Changing a nanobody against a cupin domain protein

The starting design is a 126-residue nanobody modelled against a cupin domain-containing protein from Negativicutes. All structures and binding effects here are computed, and none was measured. Residues are numbered sequentially along each chain, not by an antibody scheme.

Target: MIKRAGTFNEEIRPNMLGGKGEVKLMHLMEGGEFQGKGRLFSINTIKPGCSIGSHQHKGDVEAYYVLKGEATYYDNGERTILKPGDMAFTDNMQSHGIENEGTEDVEVLALILYA

Starting design: EVQLVESGGGLVQPGGSLRLSCAASGFTLDEDSLIHWVRRAPGKGEELVARLIILIGNTYYADSVKGRFTISADISKNTAYLQMNSLRVEDTAVYYCARLNLYDSSGYYDDDSFHWGQGTLVTVSS

Modelled complex:
């Protein structure tokens, strides 16, 4: 099966996980396509001033791969900058958050797998 | 009415065993169910003790209980279980069963995503 650009389901999450503003999720995979092994494969768009609040992963893991823009990233509270081509991995029971403190959109490819 | 009812807690000596049950009513534990056992000790936060993904039989255990606890489910009885062996004093807690939908895409499981039970107290003491 091939999914063409412009056909993906999109959703807007205000104050995602206690963050600021809104985050847009474009779902690349949904439902049974994960075969019980994951629950998120999306491109998340974070506009300037918006964020995904810091949160802990319990029983799952998450990777962010930066496609566009520069993101302020919190790795168990430690602040760093992620640039296009960088990847951050949050293991089971670890915490992370991501914020756009810049002037251009941040786009990340997000993957959540069950541990 | 949607309910999860935990049972099987009680007082047990160190080294003992208990089997907790989590009976669902008002909904069906099915292939799309993800079962959590969570515990809360006095004055402490929540700990994810075990998780079962029914569809594929995948299990997760906290390091503190690995090798001692076993999670399972019997769909025909609409019930999940936690077998707790070689119990230690630090296992003393209220144990909660929760059910989630396997395909919830939120980045965090909040209270609205969970069907919670009332909890069952396990006390491990000499």
């Amino acid at each position: 099966m091939i999914k063409r650009a412009g056909t993906f389901n999109e959703e807007i999450r205000p104050n995602m996980l206690g963050g600021k503003g809104e985050v847009k999720l474009m779902h690349l995979m949904e439902g049974g396509e994960f075969q019980g092994k994951g629950r998120l494969f999306s491109i998340n768009t974070i506009k300037p001033g918006c964020s995904i609040g810091s949160h802990q992963h319990k029983g799952d893991v998450e990777a962010y791969y930066v496609l566009k823009g520069e993101a302020t990233y919190y790795d168990n509270g430690e602040r760093t900058i992620l640039k296009p081509g960088d990847m951050a991995f949050t293991d089971n029971m670890q915490s992370h958050g991501i914020e756009n403190e810049g002037t251009e959109d941040v786009e990340v490819l997000a993957l959540i797998l069950y541990a | 009415e949607v309910q999860l009812v935990e049972s099987g807690g009680g007082l047990v000596q160190p080294g003992g065993s208990l089997r907790l049950s989590c009976a669902a009513s008002g909904f069906t534990l099915d292939e799309d169910s993800l079962i959590h056992w969570v515990r809360r000790a006095p004055g402490k936060g929540e700990e994810l003790v075990a998780r079962l993904i029914i569809l594929i039989g995948n299990t997760y255990y906290a390091d503190s209980v690995k090798g001692r606890f076993t999670i399972s489910a019997d769909i025909s009885k609409n019930t999940a279980y936690l077998q707790m062996n070689s119990l230690r004093v630090e296992d003393t807690a209220v144990y909660y069963c929760a059910r989630l939908n396997l395909y919830d895409s939120s980045g965090y499981y909040d209270d609205d995503s969970f069907h919670w039970g009332q909890g069952t107290l396990v006390t491990v003491s000499s």

The binder's Leu34 (CDR1), Ile53 (CDR2) and Leu102 (CDR3) gather around target Tyr114. CDR3 also lies across the target's glycine-rich stretch from Gly31 to Gly36 and reaches Arg13 and Arg39. Binder Arg51 hydrogen-bonds to the target backbone, Tyr60 meets target Asn92, and framework Leu48 rests against target Lys58.

Q: Binder Arg51 hydrogen-bonds to the backbone of target Gly59 and Ala115, while Ile53 touches target Tyr114. If my budget covers only predicted improvements, does R51W+I53H qualify?

A: It doesn't; predicted binding drops sharply. The candidate has no reliable placement on the target. Tryptophan probably cannot reproduce arginine's hydrogen bonds, and histidine is more polar than isoleucine, but either change could be responsible.

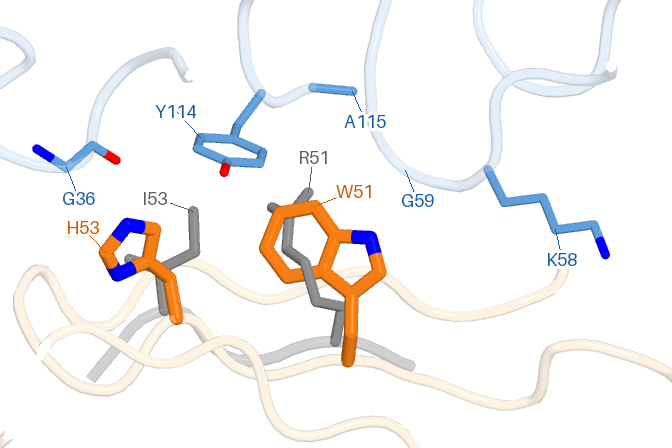
R51W+I53H near target Gly59, Tyr114 and Ala115, with old side chains gray, new ones orange and target residues blue. In every panel, a dashed line is a polar contact in that particular model; the discussion ignores those that don't recur across predictions.

Q: Binder Tyr103 lies against target Gly31, Gly32 and Phe34 and hydrogen-bonds to the Gly36 backbone. Is predicted binding gained or reduced with Y103R?

A: Reduced. No dependable bound arrangement emerges. Glycines leave backbone exposed, and tyrosine's flat ring likely covers that surface better than a flexible, charged arginine.

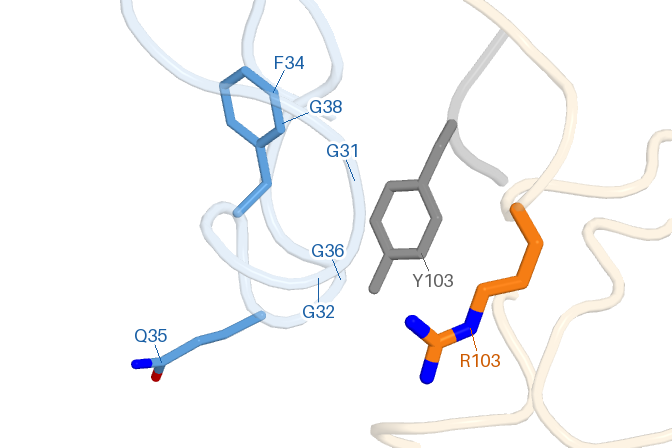
Y103R laid onto the earlier pose, beside target Gly31, Gly32, Phe34 and Gly36.

Q: Binder Ser105 hydrogen-bonds to target Arg13 through both side chain and backbone, and Arg51 holds the target backbone. Is R51T+S105E predicted to strengthen or weaken binding?

A: Predicted to weaken it greatly. The binder's position becomes uncertain, so a salt bridge from the glutamate to target Arg13 cannot be assumed. Threonine may be too short to replace arginine, although the two changes are not separated.

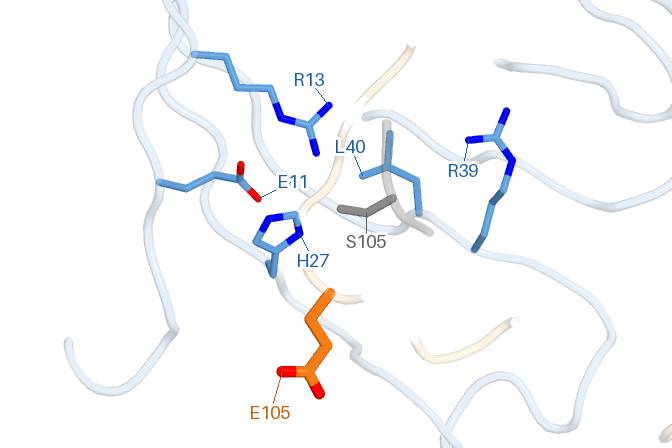
S105E laid onto the earlier pose, near target Glu11, Arg13 and Arg39.

Q: Binder Leu34 touches the ring of target Tyr114. Does L34N favour binding or disfavour it?

A: Disfavours it, according to the prediction. The candidate does not settle convincingly on the target. A polar amide may suit this part of CDR1 less well than a nonpolar side chain.

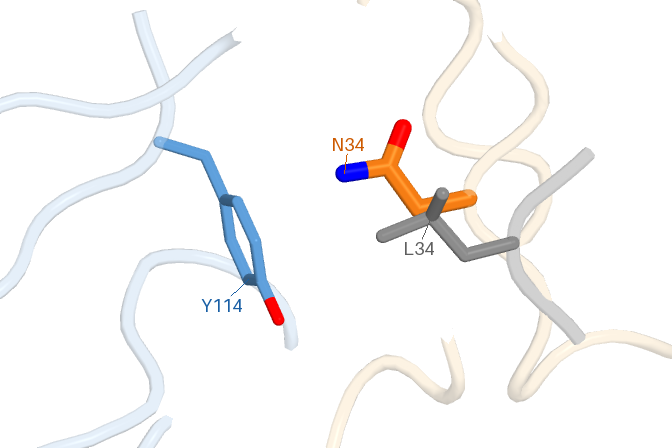
L34N beside target Tyr114.

Q: Y103W enlarges the binder ring that covers target Gly31, Gly32 and Phe34 and bonds to Gly36. Does it qualify on a budget reserved for improvements?

A: It doesn't; predicted binding is about flat, so tyrosine stays. Tryptophan keeps the Gly31 and Gly32 contacts but gives up the others. The binder shifts, bringing its Arg51 against target Tyr114 and its Ile53 against target Gly36, which may compensate.

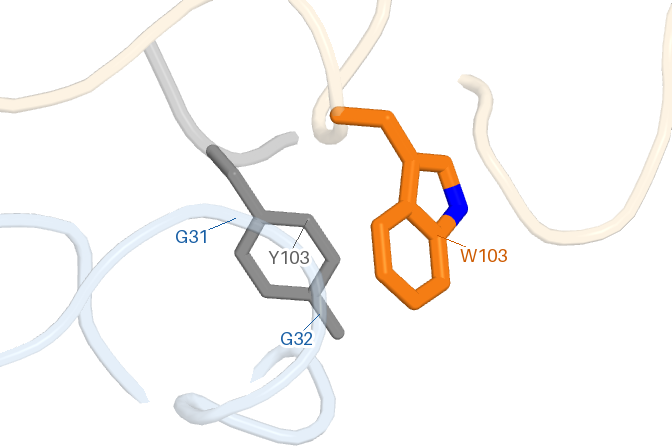
Y103W near target Gly31 and Gly32, with the old binder laid onto the new pose.

Q: Binder Asp32, in CDR1, has no lasting contact with the target. Is modelled binding gained or reduced with D32E?

A: Gained, and D32E enters the working design. Glutamate carries the same charge on a longer side chain and also makes no consistent contact, so the contacts do not explain the gain.

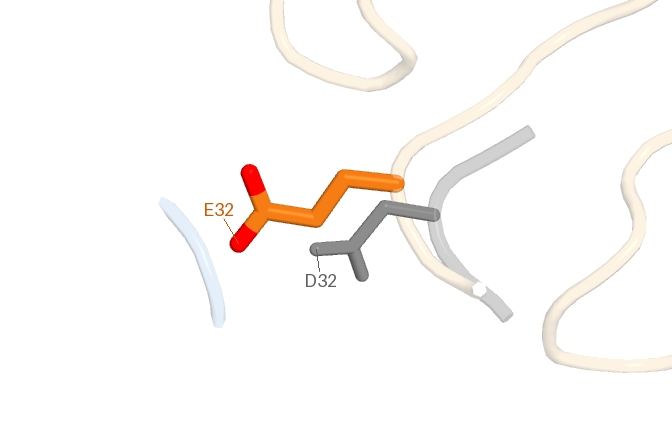
D32E, with no target residue close enough to draw.

Q: Neighbouring binder Ser33 also lacks a regular target partner. Is S33D's effect best judged now, or does another change come first? Here the candidate is L102W, at the binder leucine that touches target Gly36 and Tyr114 and bonds to Tyr114 through its backbone. Is L102W predicted to strengthen or weaken binding?

A: Predicted to weaken it. Tryptophan lies against target Gln35 and Gly36 and leaves Tyr114. The binder moves, and its Tyr103 comes away from target Gly31 and Phe34. The larger ring probably fits only by disturbing its neighbours, at a cost that new contacts elsewhere do not repay.

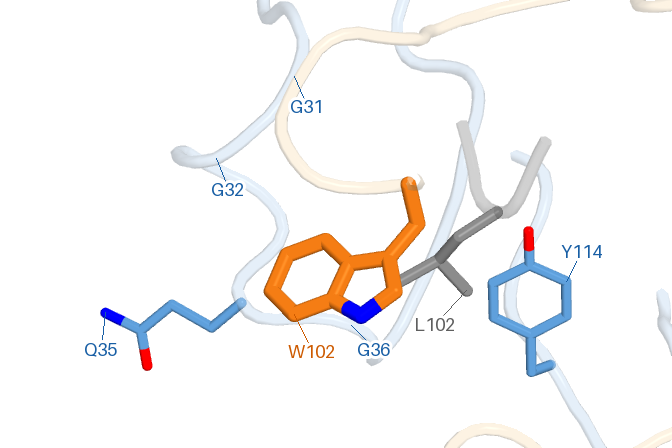
L102W among target Gln35, Gly36 and Tyr114.

Q: With binder Ser33 making no persistent target contact, does S33D favour binding or disfavour it?

A: Disfavours it in the model. Aspartate finds no partner either, but the binder shifts: Leu102 loses its hydrogen bond to target Tyr114, and Tyr103 loses target Phe34 and the Gly36 bond. Despite some new packing, the added charge may indirectly unsettle CDR3.

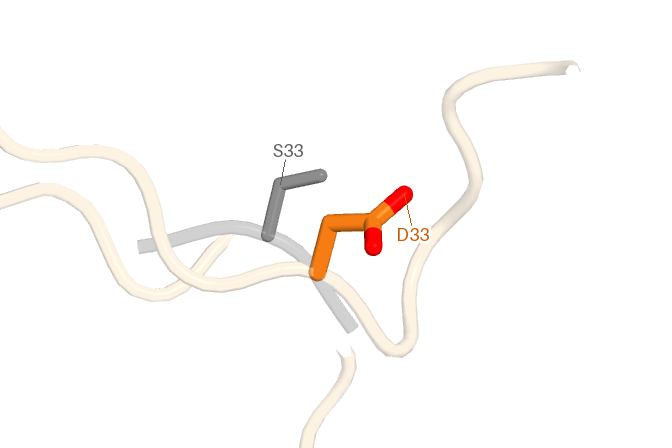
S33D, with no target residue near enough to show.

Q: Binder Leu34 rests on target Tyr114, while Ser106 only grazes target Arg13 and Arg39. I can afford only candidates that improve binding; does L34V+S106W qualify?

A: It qualifies; predicted binding goes up, and both changes join the working design. Valine stays nonpolar but has no stable target contact, while tryptophan reaches target His27, Glu30 and Gly31. In the shifted pose, binder Leu102 leaves target Tyr114, and the Gly107 backbone hydrogen-bonds to target Arg39. Reseating CDR3 may be the benefit, but neither change can take sole credit.

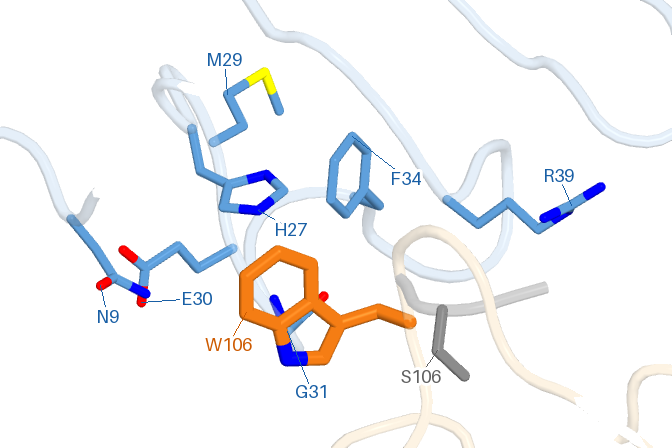
S106W near target His27, Glu30 and Gly31, with the old binder laid onto the new pose.

Q: Binder Gly107 now bonds to target Arg39, including a link between their backbones. Is computed binding gained or reduced with G107K?

A: Greatly reduced. Lysine keeps a hydrogen bond to that arginine, but the backbone-to-backbone link disappears as the binder moves. Glycine probably permits a loop shape or close approach that lysine hinders.

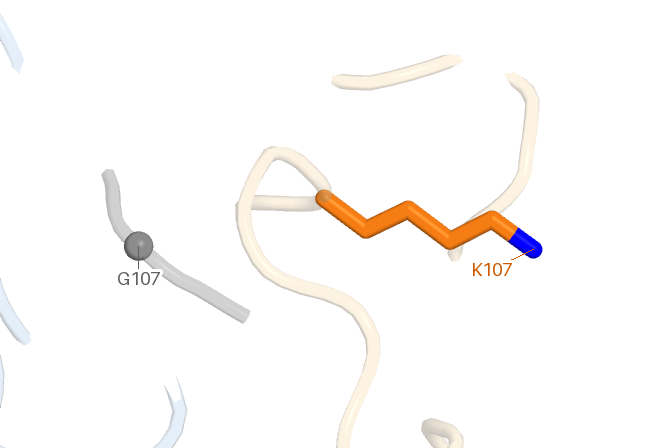
G107K, with the old binder laid onto the new pose and no target residue close enough to draw.

Q: Binder Asp104 initially bonds to target Arg39 through its backbone, but has no steady contact in the working design. Is D104P predicted to strengthen or weaken binding?

A: Predicted to strengthen it greatly, so D104P is carried forward. Proline sits against target Arg39. Binder Leu102 regains its bond to target Tyr114, Ile56 meets target Gly36, and Glu46 forms a salt bridge with target Lys58, though some other packing goes. Proline restricts the backbone and may hold CDR3 in a shape that fits.

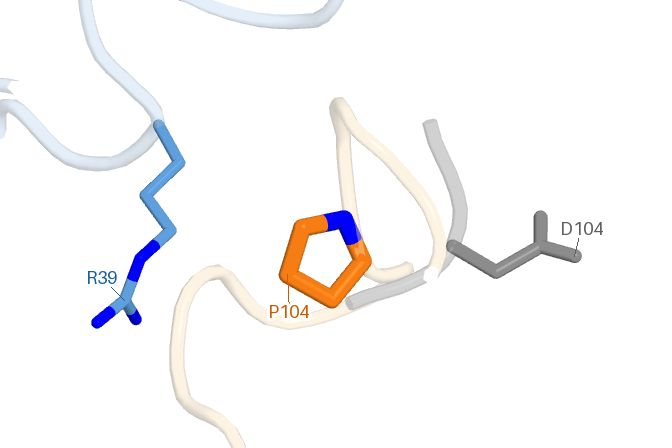
D104P beside target Arg39, with the old binder laid onto the new pose.

Q: Binder Trp106 now lies against target Arg13, Met16 and Leu17. Does W106S favour binding or disfavour it?

A: Neither, it seems; predicted binding is about the same, and tryptophan stays. Serine still touches target Arg13, and binder Ser105 gains a hydrogen bond to it. The large ring appears dispensable in this setting.

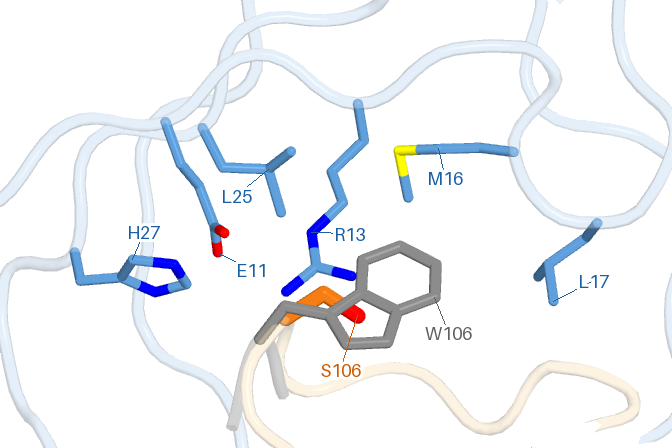
W106S near target Arg13, Met16 and Leu17.

Q: Binder Tyr103 covers target Gly31, Gly32, Phe34 and Gly36, with its bond to the Gly36 backbone intact. In this working design, does Y103W earn a place in an improvements-only budget?

A: It doesn't; predicted binding falls steeply, and no trustworthy pose remains. The same change is roughly neutral in the starting design. Perhaps the remodelled loop can no longer shift to accommodate the bigger ring.

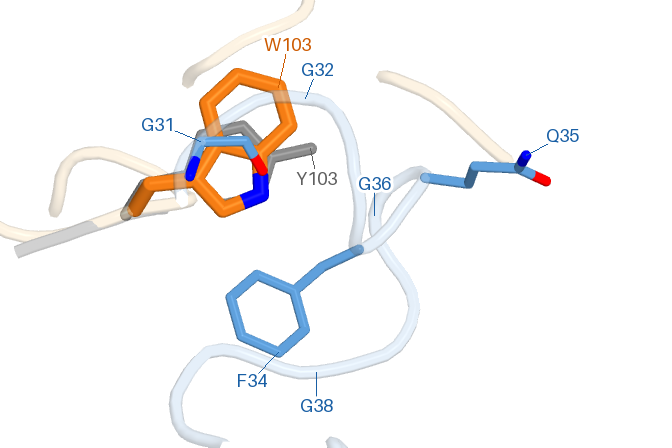
Y103W beside target Gly31, Gly32, Phe34 and Gly36.

Q: Binder Leu102 spans target Gly36 and Tyr114, next to Tyr103 on the glycine-rich stretch. Is expected binding gained or reduced with L102S+Y103E?

A: Reduced by a wide margin. Neither new residue holds on to the target, and binder Pro104 loses its contact with target Arg39. A small polar group and an acid likely cannot replace the nonpolar surface removed, though their separate costs are unknown.

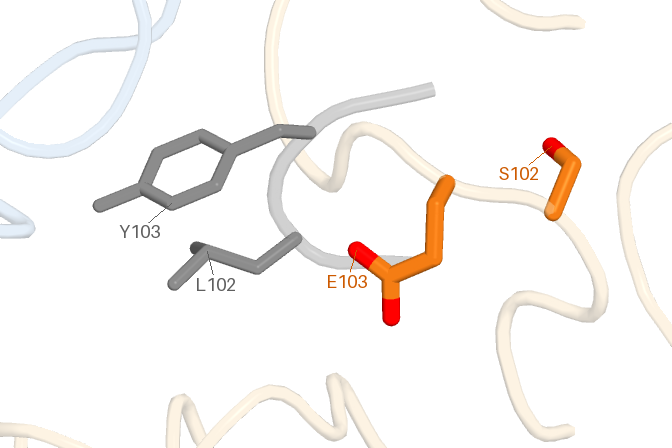
L102S+Y103E, with the old binder laid onto the new pose and no target residue near enough to show.

Q: Binder Tyr108 nestles among target Met16, Leu17, Leu25, Leu40 and Ile112 and hydrogen-bonds to Asn44 and Glu62. Is Y108R predicted to strengthen or weaken binding?

A: Predicted to weaken it severely. Arginine forms a salt bridge with target Glu11, but abandons the tyrosine's contacts and comes close to the target's positive Arg13. This pocket seems to suit a nonpolar ring with a polar tip.

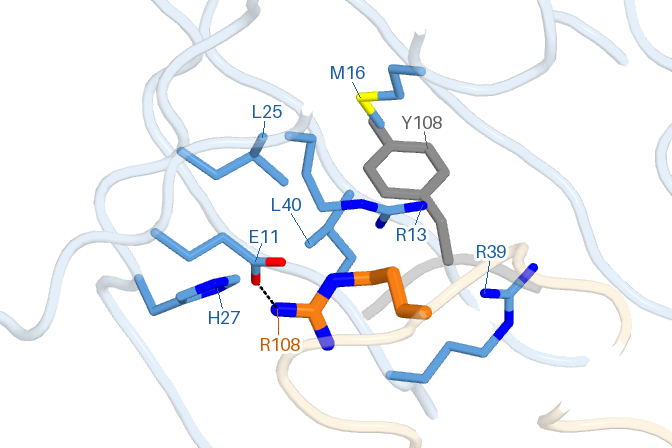
Y108R near target Glu11, Arg13, Met16, Leu25 and Leu40.

The best design overall carries D32E+L34V+D104P+S106W. It is predicted to bind far better than the starting design, with a confidently modelled interface.

Final design: EVQLVESGGGLVQPGGSLRLSCAASGFTLDEESVIHWVRRAPGKGEELVARLIILIGNTYYADSVKGRFTISADISKNTAYLQMNSLRVEDTAVYYCARLNLYPSWGYYDDDSFHWGQGTLVTVSS

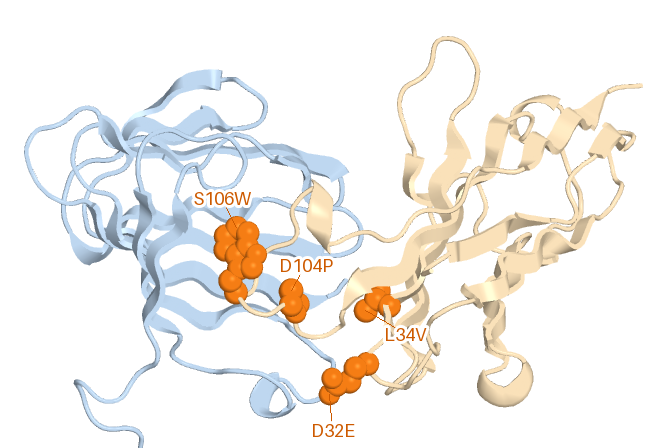
The final complex, with the target pale blue, the binder pale orange and side chains that differ from the start as orange spheres.

Against this target, the predictions favour an interface carried by the binder's CDR3. They prefer leucine at 102 between target Gly36 and Tyr114, tyrosine at 103 on the glycine-rich stretch, and tyrosine at 108 in the largely hydrophobic pocket, bonding to target Asn44 and Glu62. Binder Pro104 and Gly107 appear to shape the loop against target Arg39, while position 106 accepts either tryptophan or serine.

Elsewhere on the binder, the predictions favour glutamate at 32, serine over aspartate at 33 and a nonpolar residue at 34. Arg51 and Ile53 look worth keeping, although they are changed only in paired candidates. The models argue against charged replacements at binder positions 103, 107 and 108, extra bulk at 102, and assuming that a ring tolerated at 103 will still fit once the surrounding loop has changed.